The target is an RNA 2',3'-cyclic phosphodiesterase from Gammaproteobacteria. Its site is a broad surface of strands and loops, where hydrophobic patches accompany a polar group of histidine, threonine and arginine side chains.

Target sequence: MKAIRAFFAVALPQSIQKNIWSVLEPLRNATPANLIRWTTPTYFHITLQFLQRLEIDHIQALTDGVHKVFKNKNKFYLELGTLEWFPASKKPRLISLSVGPQDILRDLSAGIGQVISGLNYPVESRPFRGHLTIGRVVNHNVMLQQLLPMELPIIPPVLIEEFYLIESKPGKEGSNYFPLAQFPLQ

Starting minibinder, 66 residues: VELKPWPGGVFSTEEMRRNARLNLAAYLSGEVEPELTEEQLEKPDPDAAYDHAAALDDDEFFERYR

Predicted structure:
């Protein structure tokens, strides 16, 4: 059976991508070389749901179902917050920005999860928490905690007008992403 | 494989929507086939899977994505 790896995500407008990248310049400058693979600004996103094995034959029903659930759902303002390590208490693998409102993002994730579950795919049962990954740790032998007491300039709330289904494929410098569907909000 | 990318630098809802339509159509017509083997699909994609797993506590993260 033919399948792909895919995820649903909120993407960010170019102006916000550039703003985040600029705000993070002091952090990148303070970070030793080859410690973190910084996320390409084009690829900044907030994952809503993940499908490890999405069968090609199911994509049409999946997209139709998600369009139906979100037909009358409102646009919202995304809030960007502070730097976080993940996992927070042990050897971190990601550095991210906190995001909100989490209740709105959770509702988006749950609506998509409804459709996914109806197609007999597993859905994560633990509470959803949105985040914006800005980098991935590639050298696990370095103490990273010294990097984080950094205040960031405030980024204004971002109007979110749509979200996407994205295919993820392996690449040389991390994953490459390819859109498969767009879901407008009202 | 000639999937259209997530557009970089210059963005528009129309370009992203157009690329999504073209990519899906290419899969449904058979012009593009999935590239990952079943074995690769069983292993996490470190980037996308880690983004999804970020809501888990540290021990569950390491159990799922060693």
């Amino acid at each position: 059976m033919k399948a792909i790896r895919a995820f649903f995500a909120v993407a960010l407008p170019q102006s916000i991508q550039k703003n985040i990248w600029s705000v993070l310049e002091p952090l990148r400058n303070a970070t030793p070389a080859n410690l973190i693979r910084w996320t390409t600004p084009t690829y900044f996103h907030i994952t809503l749901q993940f499908l490890q094995r999405l069968e090609i034959d199911h994509i049409q029903a999946l997209t139709d179902g998600v369009h139906k659930v979100f037909k009358n759902k409102n646009k919202f303002y995304l809030e960007l917050g502070t730097l976080e390590w993940f996992p927070a208490s042990k050897k971190p693998r990601l550095i991210s920005l906190s995001v909100g409102p989490q209740d709105i993002l959770r509702d988006l994730s749950a609506g998509i999860g409804q459709v996914i579950s109806g197609l007999n795919y597993p859905v994560e049962s633990r509470p959803f928490r949105g985040h914006l990954t800005i980098g991935r740790v590639v050298n696990h032998n370095v103490m990273l905690q010294q990097l984080l007491p950094m205040e960031l300039p405030i980024i204004p709330p971002v109007l979110i007008e749509e979200f996407y289904l994205i295919e993820s494929k392996p690449g040389k410098e991390g994953s490459n992403y390819f859109p498969l569907a767009q879901f407008p909000l009202q | 494989v000639e999937l259209k990318p997530w557009p970089g630098g210059v963005f528009s809802t129309e370009e992203m929507r157009r690329n999504a339509r073209l990519n899906l159509a290419a899969y449904l017509s058979g012009e593009v086939e999935p590239e990952l083997t079943e074995e690769q699909l069983e292993k996490p994609d470190p980037d996308a899977a880690y983004d999804h797993a970020a809501a888990l506590d540290d021990d569950e993260f390491f159990e799922r994505y060693r």

Every structure and binding outcome described here is computed, not measured.

The binder's opening loop and helix 1 lie against the target strand containing Tyr177 and Pro179. Further along, binder Asp47 and Asp51 pair with target Arg136, helix 3 rests on target Phe50, and helix 4 reaches target Arg93. Each mutant is compared with the baseline, the best design so far.

With p.Met16Glu and p.Asn23Val, both in helix 1, predicted affinity decreases sharply. Methionine lies against target Tyr164 and Pro179, whereas glutamate finds no stable partner. Asparagine hydrogen-bonds to the backbone of target Pro179, which valine's side chain cannot do; it only grazes target Leu180. Either loss could account for the result, and the starting design remains the baseline.

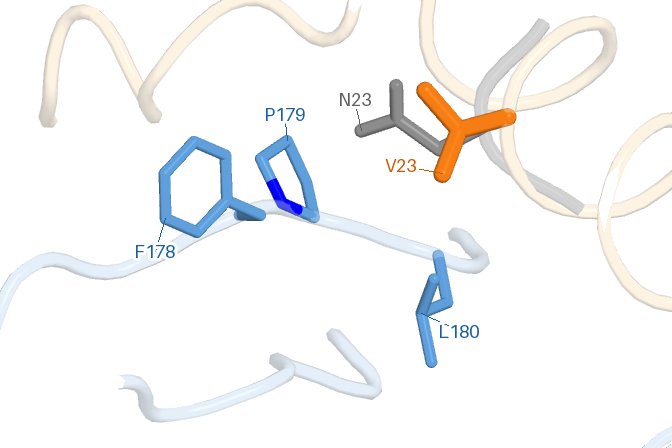
The p.Asn23Val mutation near target Phe178, Pro179 and Leu180, with the old side chain gray, the new one orange and target residues blue. The close-ups each come from a single predicted structure, whose polar contacts are dashed; the description keeps to bonds found in a majority of the models.

The mutant carrying p.Asp45Trp and p.Phe61Leu is far less likely to bind, by the model. In the loop before helix 3, binder Asp45 sits against target Arg5 and hydrogen-bonds to Ser168 and Ser175, while binder Phe61 in helix 4 has no lasting target contact. A bulky indole may not fit that polar niche, but the mutant cannot be placed reliably, so the cause is uncertain.

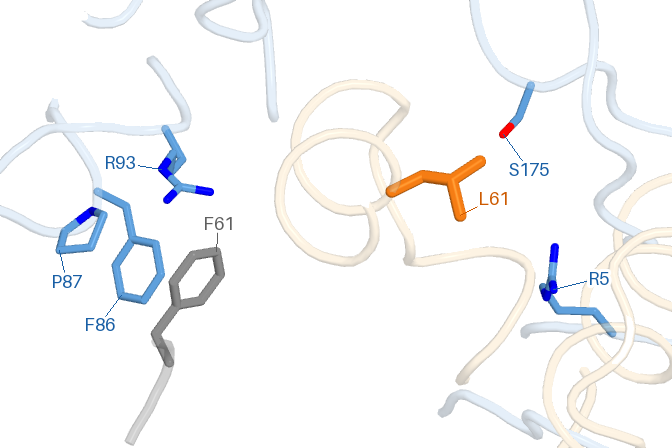
The p.Phe61Leu mutation laid onto the baseline pose, with target Phe86, Pro87 and Arg93.

Combining p.Trp6Leu and p.Arg17Leu leaves predicted binding essentially unchanged. In the opening loop, leucine covers less of the target than tryptophan and loses a hydrogen bond to the Thr42 backbone, but keeps contact with Tyr43 and the backbone pairing with Tyr177. Binder position 17, in helix 1, still touches target Gln182. New hydrogen bonds from binder Thr13 may offset the losses. Neither mutation is kept.

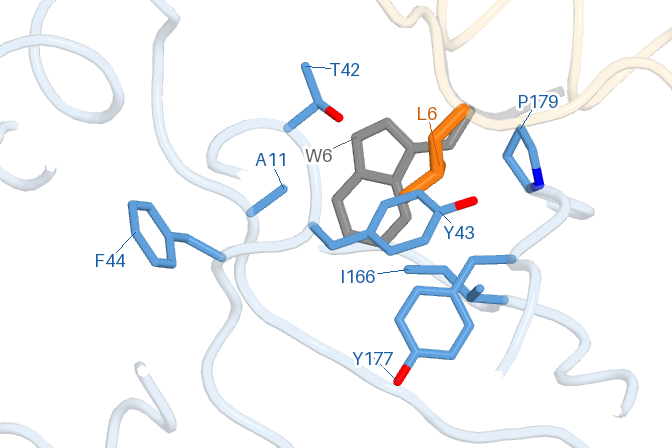
The p.Trp6Leu mutation among target Thr42, Tyr43, Tyr177 and Pro179.

After p.Thr13Ala in helix 1, predicted binding is improved. Threonine only brushes target Glu162 and Tyr164, whereas alanine makes a backbone hydrogen bond to target Gln182. Nearby, binder Phe11 settles against target Ala11. The smaller, helix-favoring side chain may let this segment seat better. This mutant becomes the baseline.

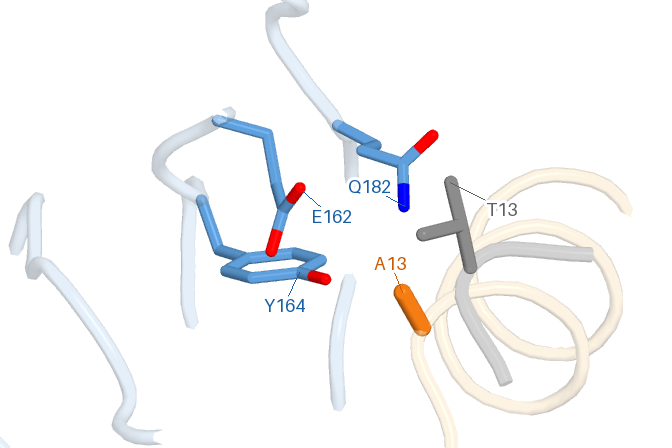
The p.Thr13Ala mutation with target Glu162, Tyr164 and Gln182.

For p.Glu33Gln with p.Glu38Asp, predicted affinity stays about level. The neutral glutamine, in the loop after helix 1, gives up a salt bridge to target Lys2. The aspartate in helix 2 is shorter than glutamate but preserves the bridge to target Arg53. The Lys2 pairing appears dispensable, and the baseline stands.

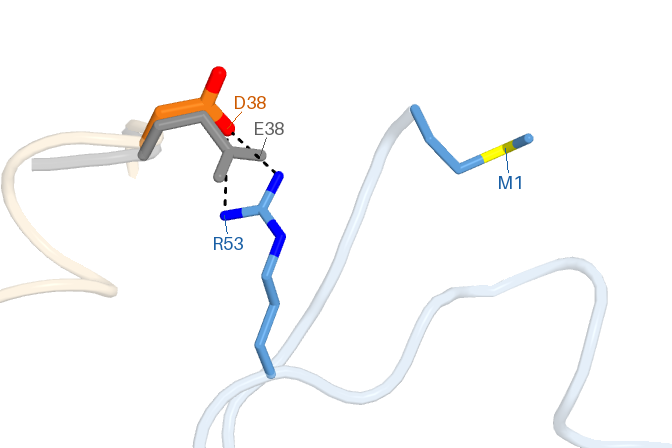
The p.Glu38Asp mutation beside target Met1 and Arg53.

In the opening loop, p.Pro7Met makes little difference to predicted binding. Proline has only glancing contact with target Thr42 and Tyr43, and methionine has no consistent partner. A longer hydrophobic chain presumably offers little without a surface to cover, and it is not retained.

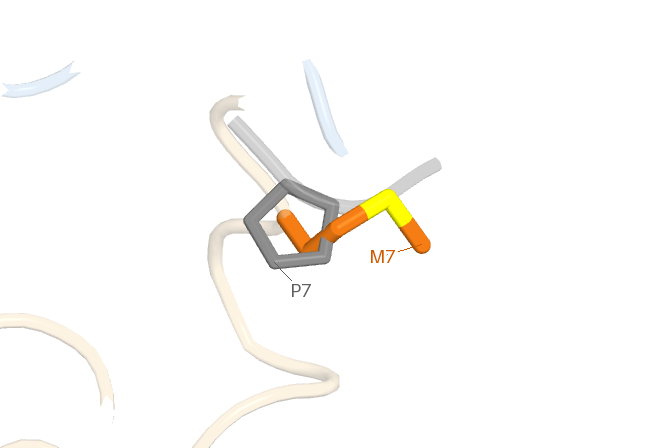
The p.Pro7Met mutation, with no target residue close enough to draw.

With p.Leu56Phe in helix 3, predicted affinity increases. Leucine contacts target Glu124 alone, while phenylalanine also reaches Arg126 and Phe128. An aromatic ring can lie against both an arginine and another ring, which plausibly suits this target loop. The mutation joins p.Thr13Ala in the baseline.

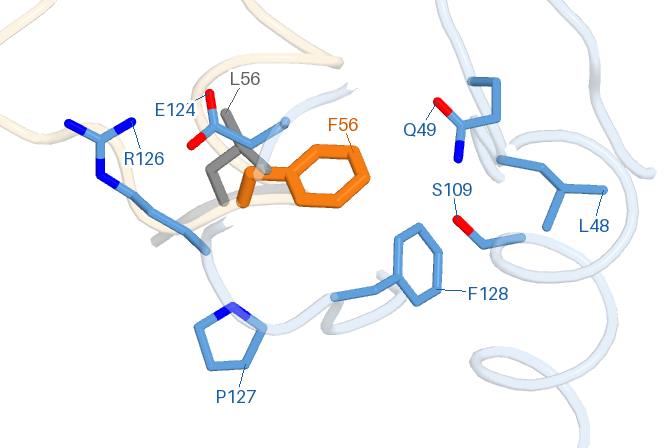
The p.Leu56Phe mutation with target Glu124, Arg126 and Phe128.

The p.Arg17Ile mutant is about as likely to bind as the baseline, by the model. In this background the helix 1 arginine forms a salt bridge with target Glu162. Isoleucine loses it but still rests on target Gln182. As the earlier leucine also suggests, positive charge seems optional here. Arginine stays.

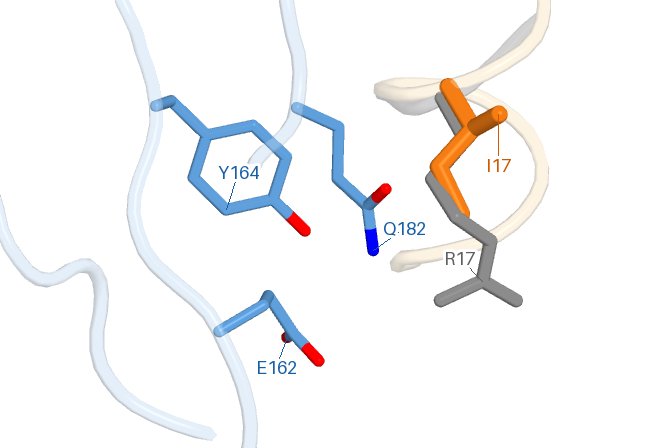
The p.Arg17Ile mutation near target Glu162, Tyr164 and Gln182.

Introducing p.Leu41Gln in helix 2 makes predicted binding weaker. Glutamine retains contact with target Ala3 and the backbone hydrogen bond to target Gln52, but loses leucine's packing against Ile4. The bridge from binder Glu38 to target Arg53 also disappears. A polar amide is probably a poor match for this hydrophobic patch.

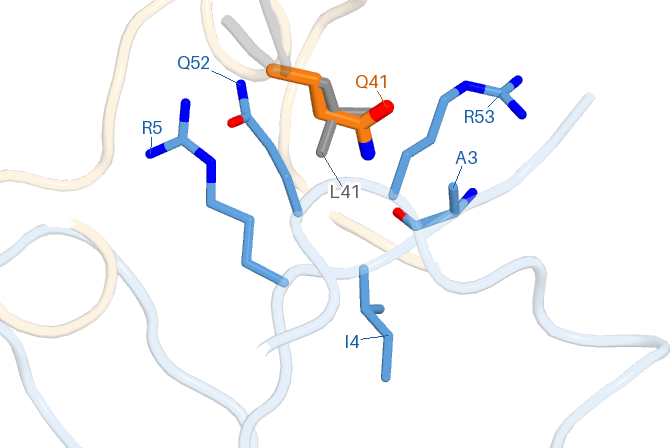
The p.Leu41Gln mutation with target Ala3, Ile4, Gln52 and Arg53.

With p.Leu36Phe, in the loop before helix 2, predicted binding is reduced. Leucine sits against target Arg5 and Pro170, and phenylalanine adds Ile4 and Lys169, so the local contacts do not explain the decline. Binder Gly8, Asp47 and His52 lose contacts elsewhere, perhaps because accommodating the ring disturbs the wider fit. Touching more residues need not make a better interface.

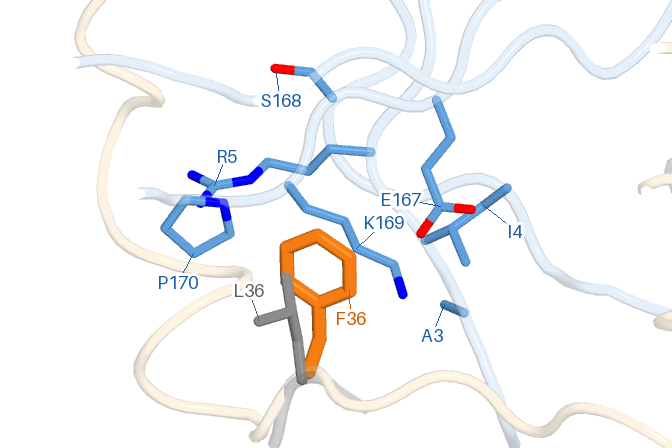
The p.Leu36Phe mutation among target Ile4, Arg5, Lys169 and Pro170.

On its own, p.Glu33Gln leaves predicted affinity about the same. In the current baseline this loop glutamate only skims target Lys2, and glutamine does likewise. The single mutant supports the inference that this charge contributes little, and it is not carried forward.

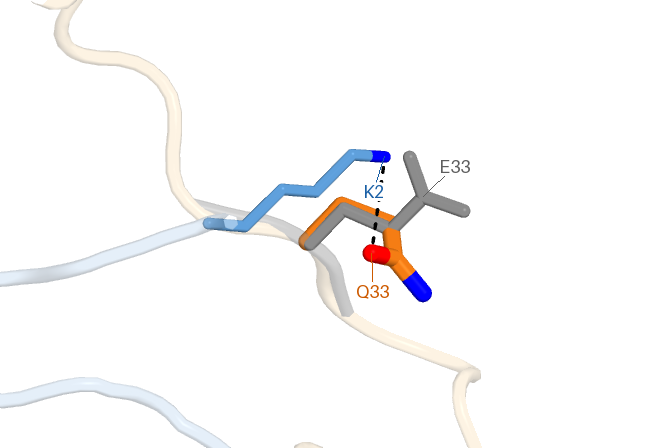
The p.Glu33Gln mutation beside target Lys2.

When p.Asp59Glu is paired with p.Arg66Pro, predicted binding is stronger. In helix 4, either acid leans on target Pro87. At the binder's C-terminus, arginine has no settled contact, while proline lightly touches target Arg93 and His140. Binder Phe62 gains packing against target Leu94, so helix 4 may sit better, though neither mutation can be credited alone. Both enter the baseline.

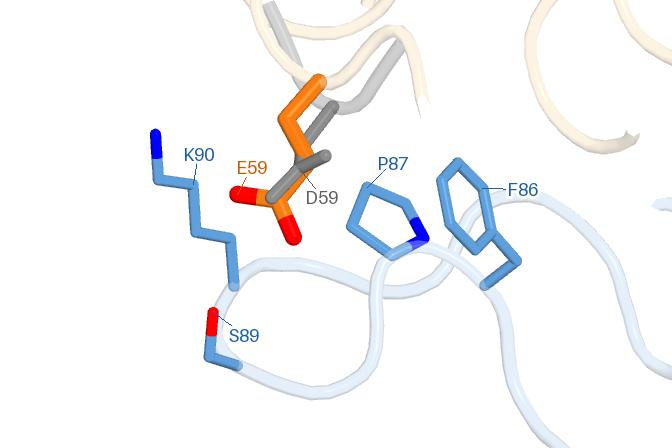
The p.Asp59Glu mutation with target Phe86, Pro87, Ser89 and Lys90.

Together, p.Gly8Phe and p.Ala54Asn greatly reduce predicted binding. The opening loop loses glycine's backbone hydrogen bond to target Thr42. In helix 3, alanine's contact with target Phe86 gives way to asparagine contacts with Glu124, Pro127 and Phe128, and the binder shifts on the target. One or both positions may need a small residue.

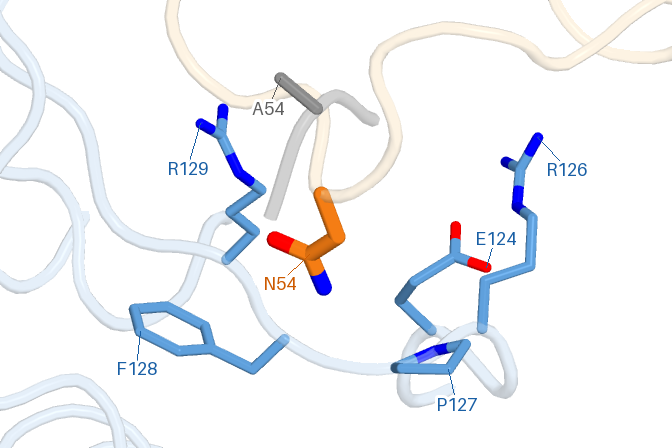
The p.Ala54Asn mutation near target Glu124, Pro127 and Phe128, with the old binder laid onto the new pose.

For p.Leu3Tyr with p.Asp51Asn, predicted affinity decreases steeply. Near the binder's N-terminus, tyrosine keeps leucine's contact with target Phe178 and adds others, including a hydrogen bond to Glu167. In helix 3, asparagine hydrogen-bonds to target His45 and Thr133 but cannot replace aspartate's salt bridge to Arg136. The lost charge is a plausible cause, although an effect of the tyrosine cannot be excluded.

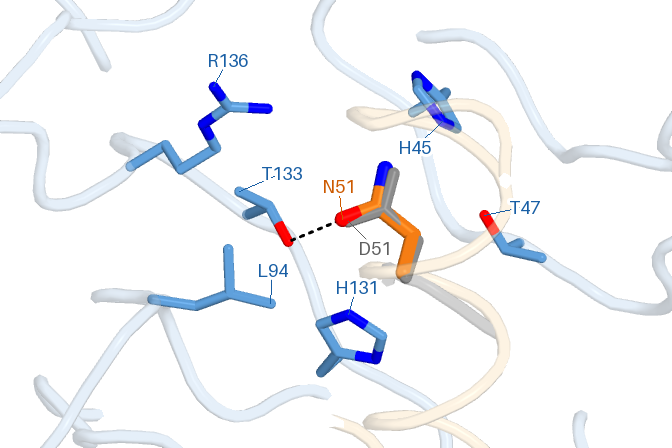
The p.Asp51Asn mutation among target His45, Thr133 and Arg136.

Pairing p.Asp51Asn with its neighbor p.His52Tyr gives a mutant that is less likely to bind, by the model. Asparagine here loses the links to both target Thr133 and Arg136, and tyrosine abandons histidine's packing on target Phe50, just grazing Glu124. Two mutants now point toward the value of the binder's Asp51 charge, but neither isolates it.

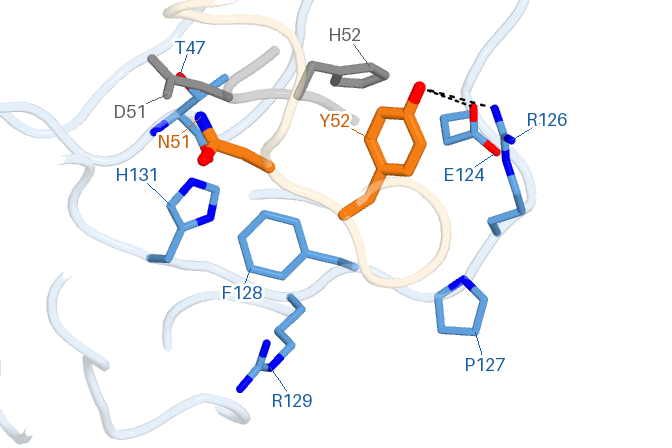
The p.Asp51Asn and p.His52Tyr mutations near target Thr47, Glu124 and His131, with the old binder laid onto the new pose.

With p.Phe11Tyr in the opening loop, predicted binding is effectively unchanged. Phenylalanine lies against target Ala11 and Gln17, while tyrosine holds no persistent contact. That packing may be minor, or gains elsewhere, such as a backbone hydrogen bond from binder Ala13 to target Gln182, may compensate. The baseline keeps phenylalanine.

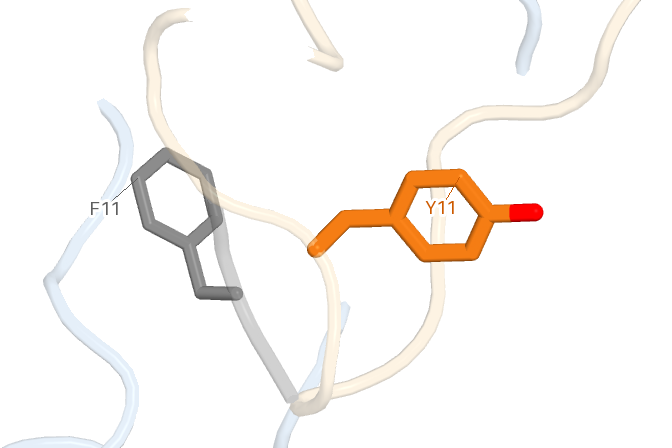
The p.Phe11Tyr mutation, with the old binder laid onto the new pose and no target residue near enough to draw.

In helix 3, p.His52Pro makes predicted binding much weaker. The contact with target Phe50 vanishes, the binder moves, and its Asp47 loses a backbone hydrogen bond to target Arg136. Proline lacks the amide hydrogen that a helix uses, so it may distort this segment as well as remove the histidine's packing.

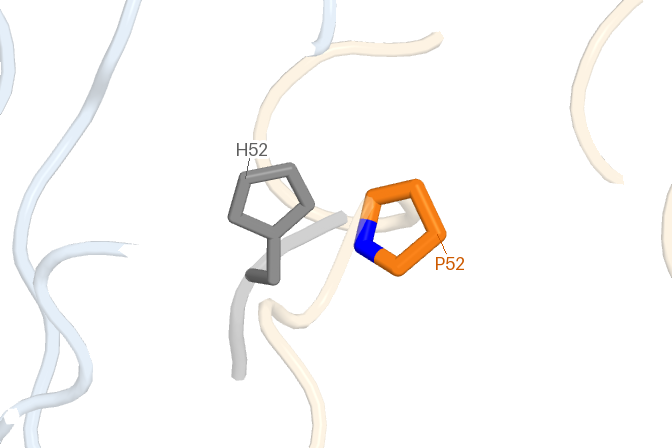
The p.His52Pro mutation, with the old binder laid onto the new pose and no target residue within drawing range.

The best design overall carries p.Thr13Ala, p.Leu56Phe, p.Asp59Glu and p.Arg66Pro. Its predicted binding is far stronger than that of the start, and its interface is modelled with confidence.

Final sequence: VELKPWPGGVFSAEEMRRNARLNLAAYLSGEVEPELTEEQLEKPDPDAAYDHAAAFDDEEFFERYP

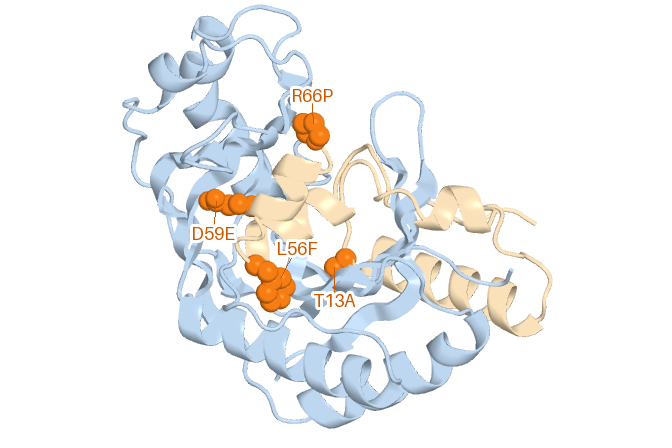
The final complex, with the target pale blue, the binder pale orange and side chains that differ from the start as orange spheres.

For this target, the predictions favor an acidic center flanked by well-fitted hydrophobic contacts. Binder Asp45 hydrogen-bonds to target serines, Asp47 and Asp51 pair with target Arg136, and His52 rests on target Phe50. Single mutants favor leucine at binder positions 36 and 41, alanine at 13, and phenylalanine at 56, facing target Arg126 and Phe128. Paired mutants give less direct support for binder Met16 and Asn23 beside target Pro179, small residues at 8 and 54, and Glu59 together with Pro66.

Binder positions 6, 7, 11, 17, 33 and 38 tolerate the replacements tried. The predictions argue against proline at 52, a polar side chain at 41 and an aromatic ring at 36, and, more tentatively, against bulk at 45 or loss of the negative charge at 51.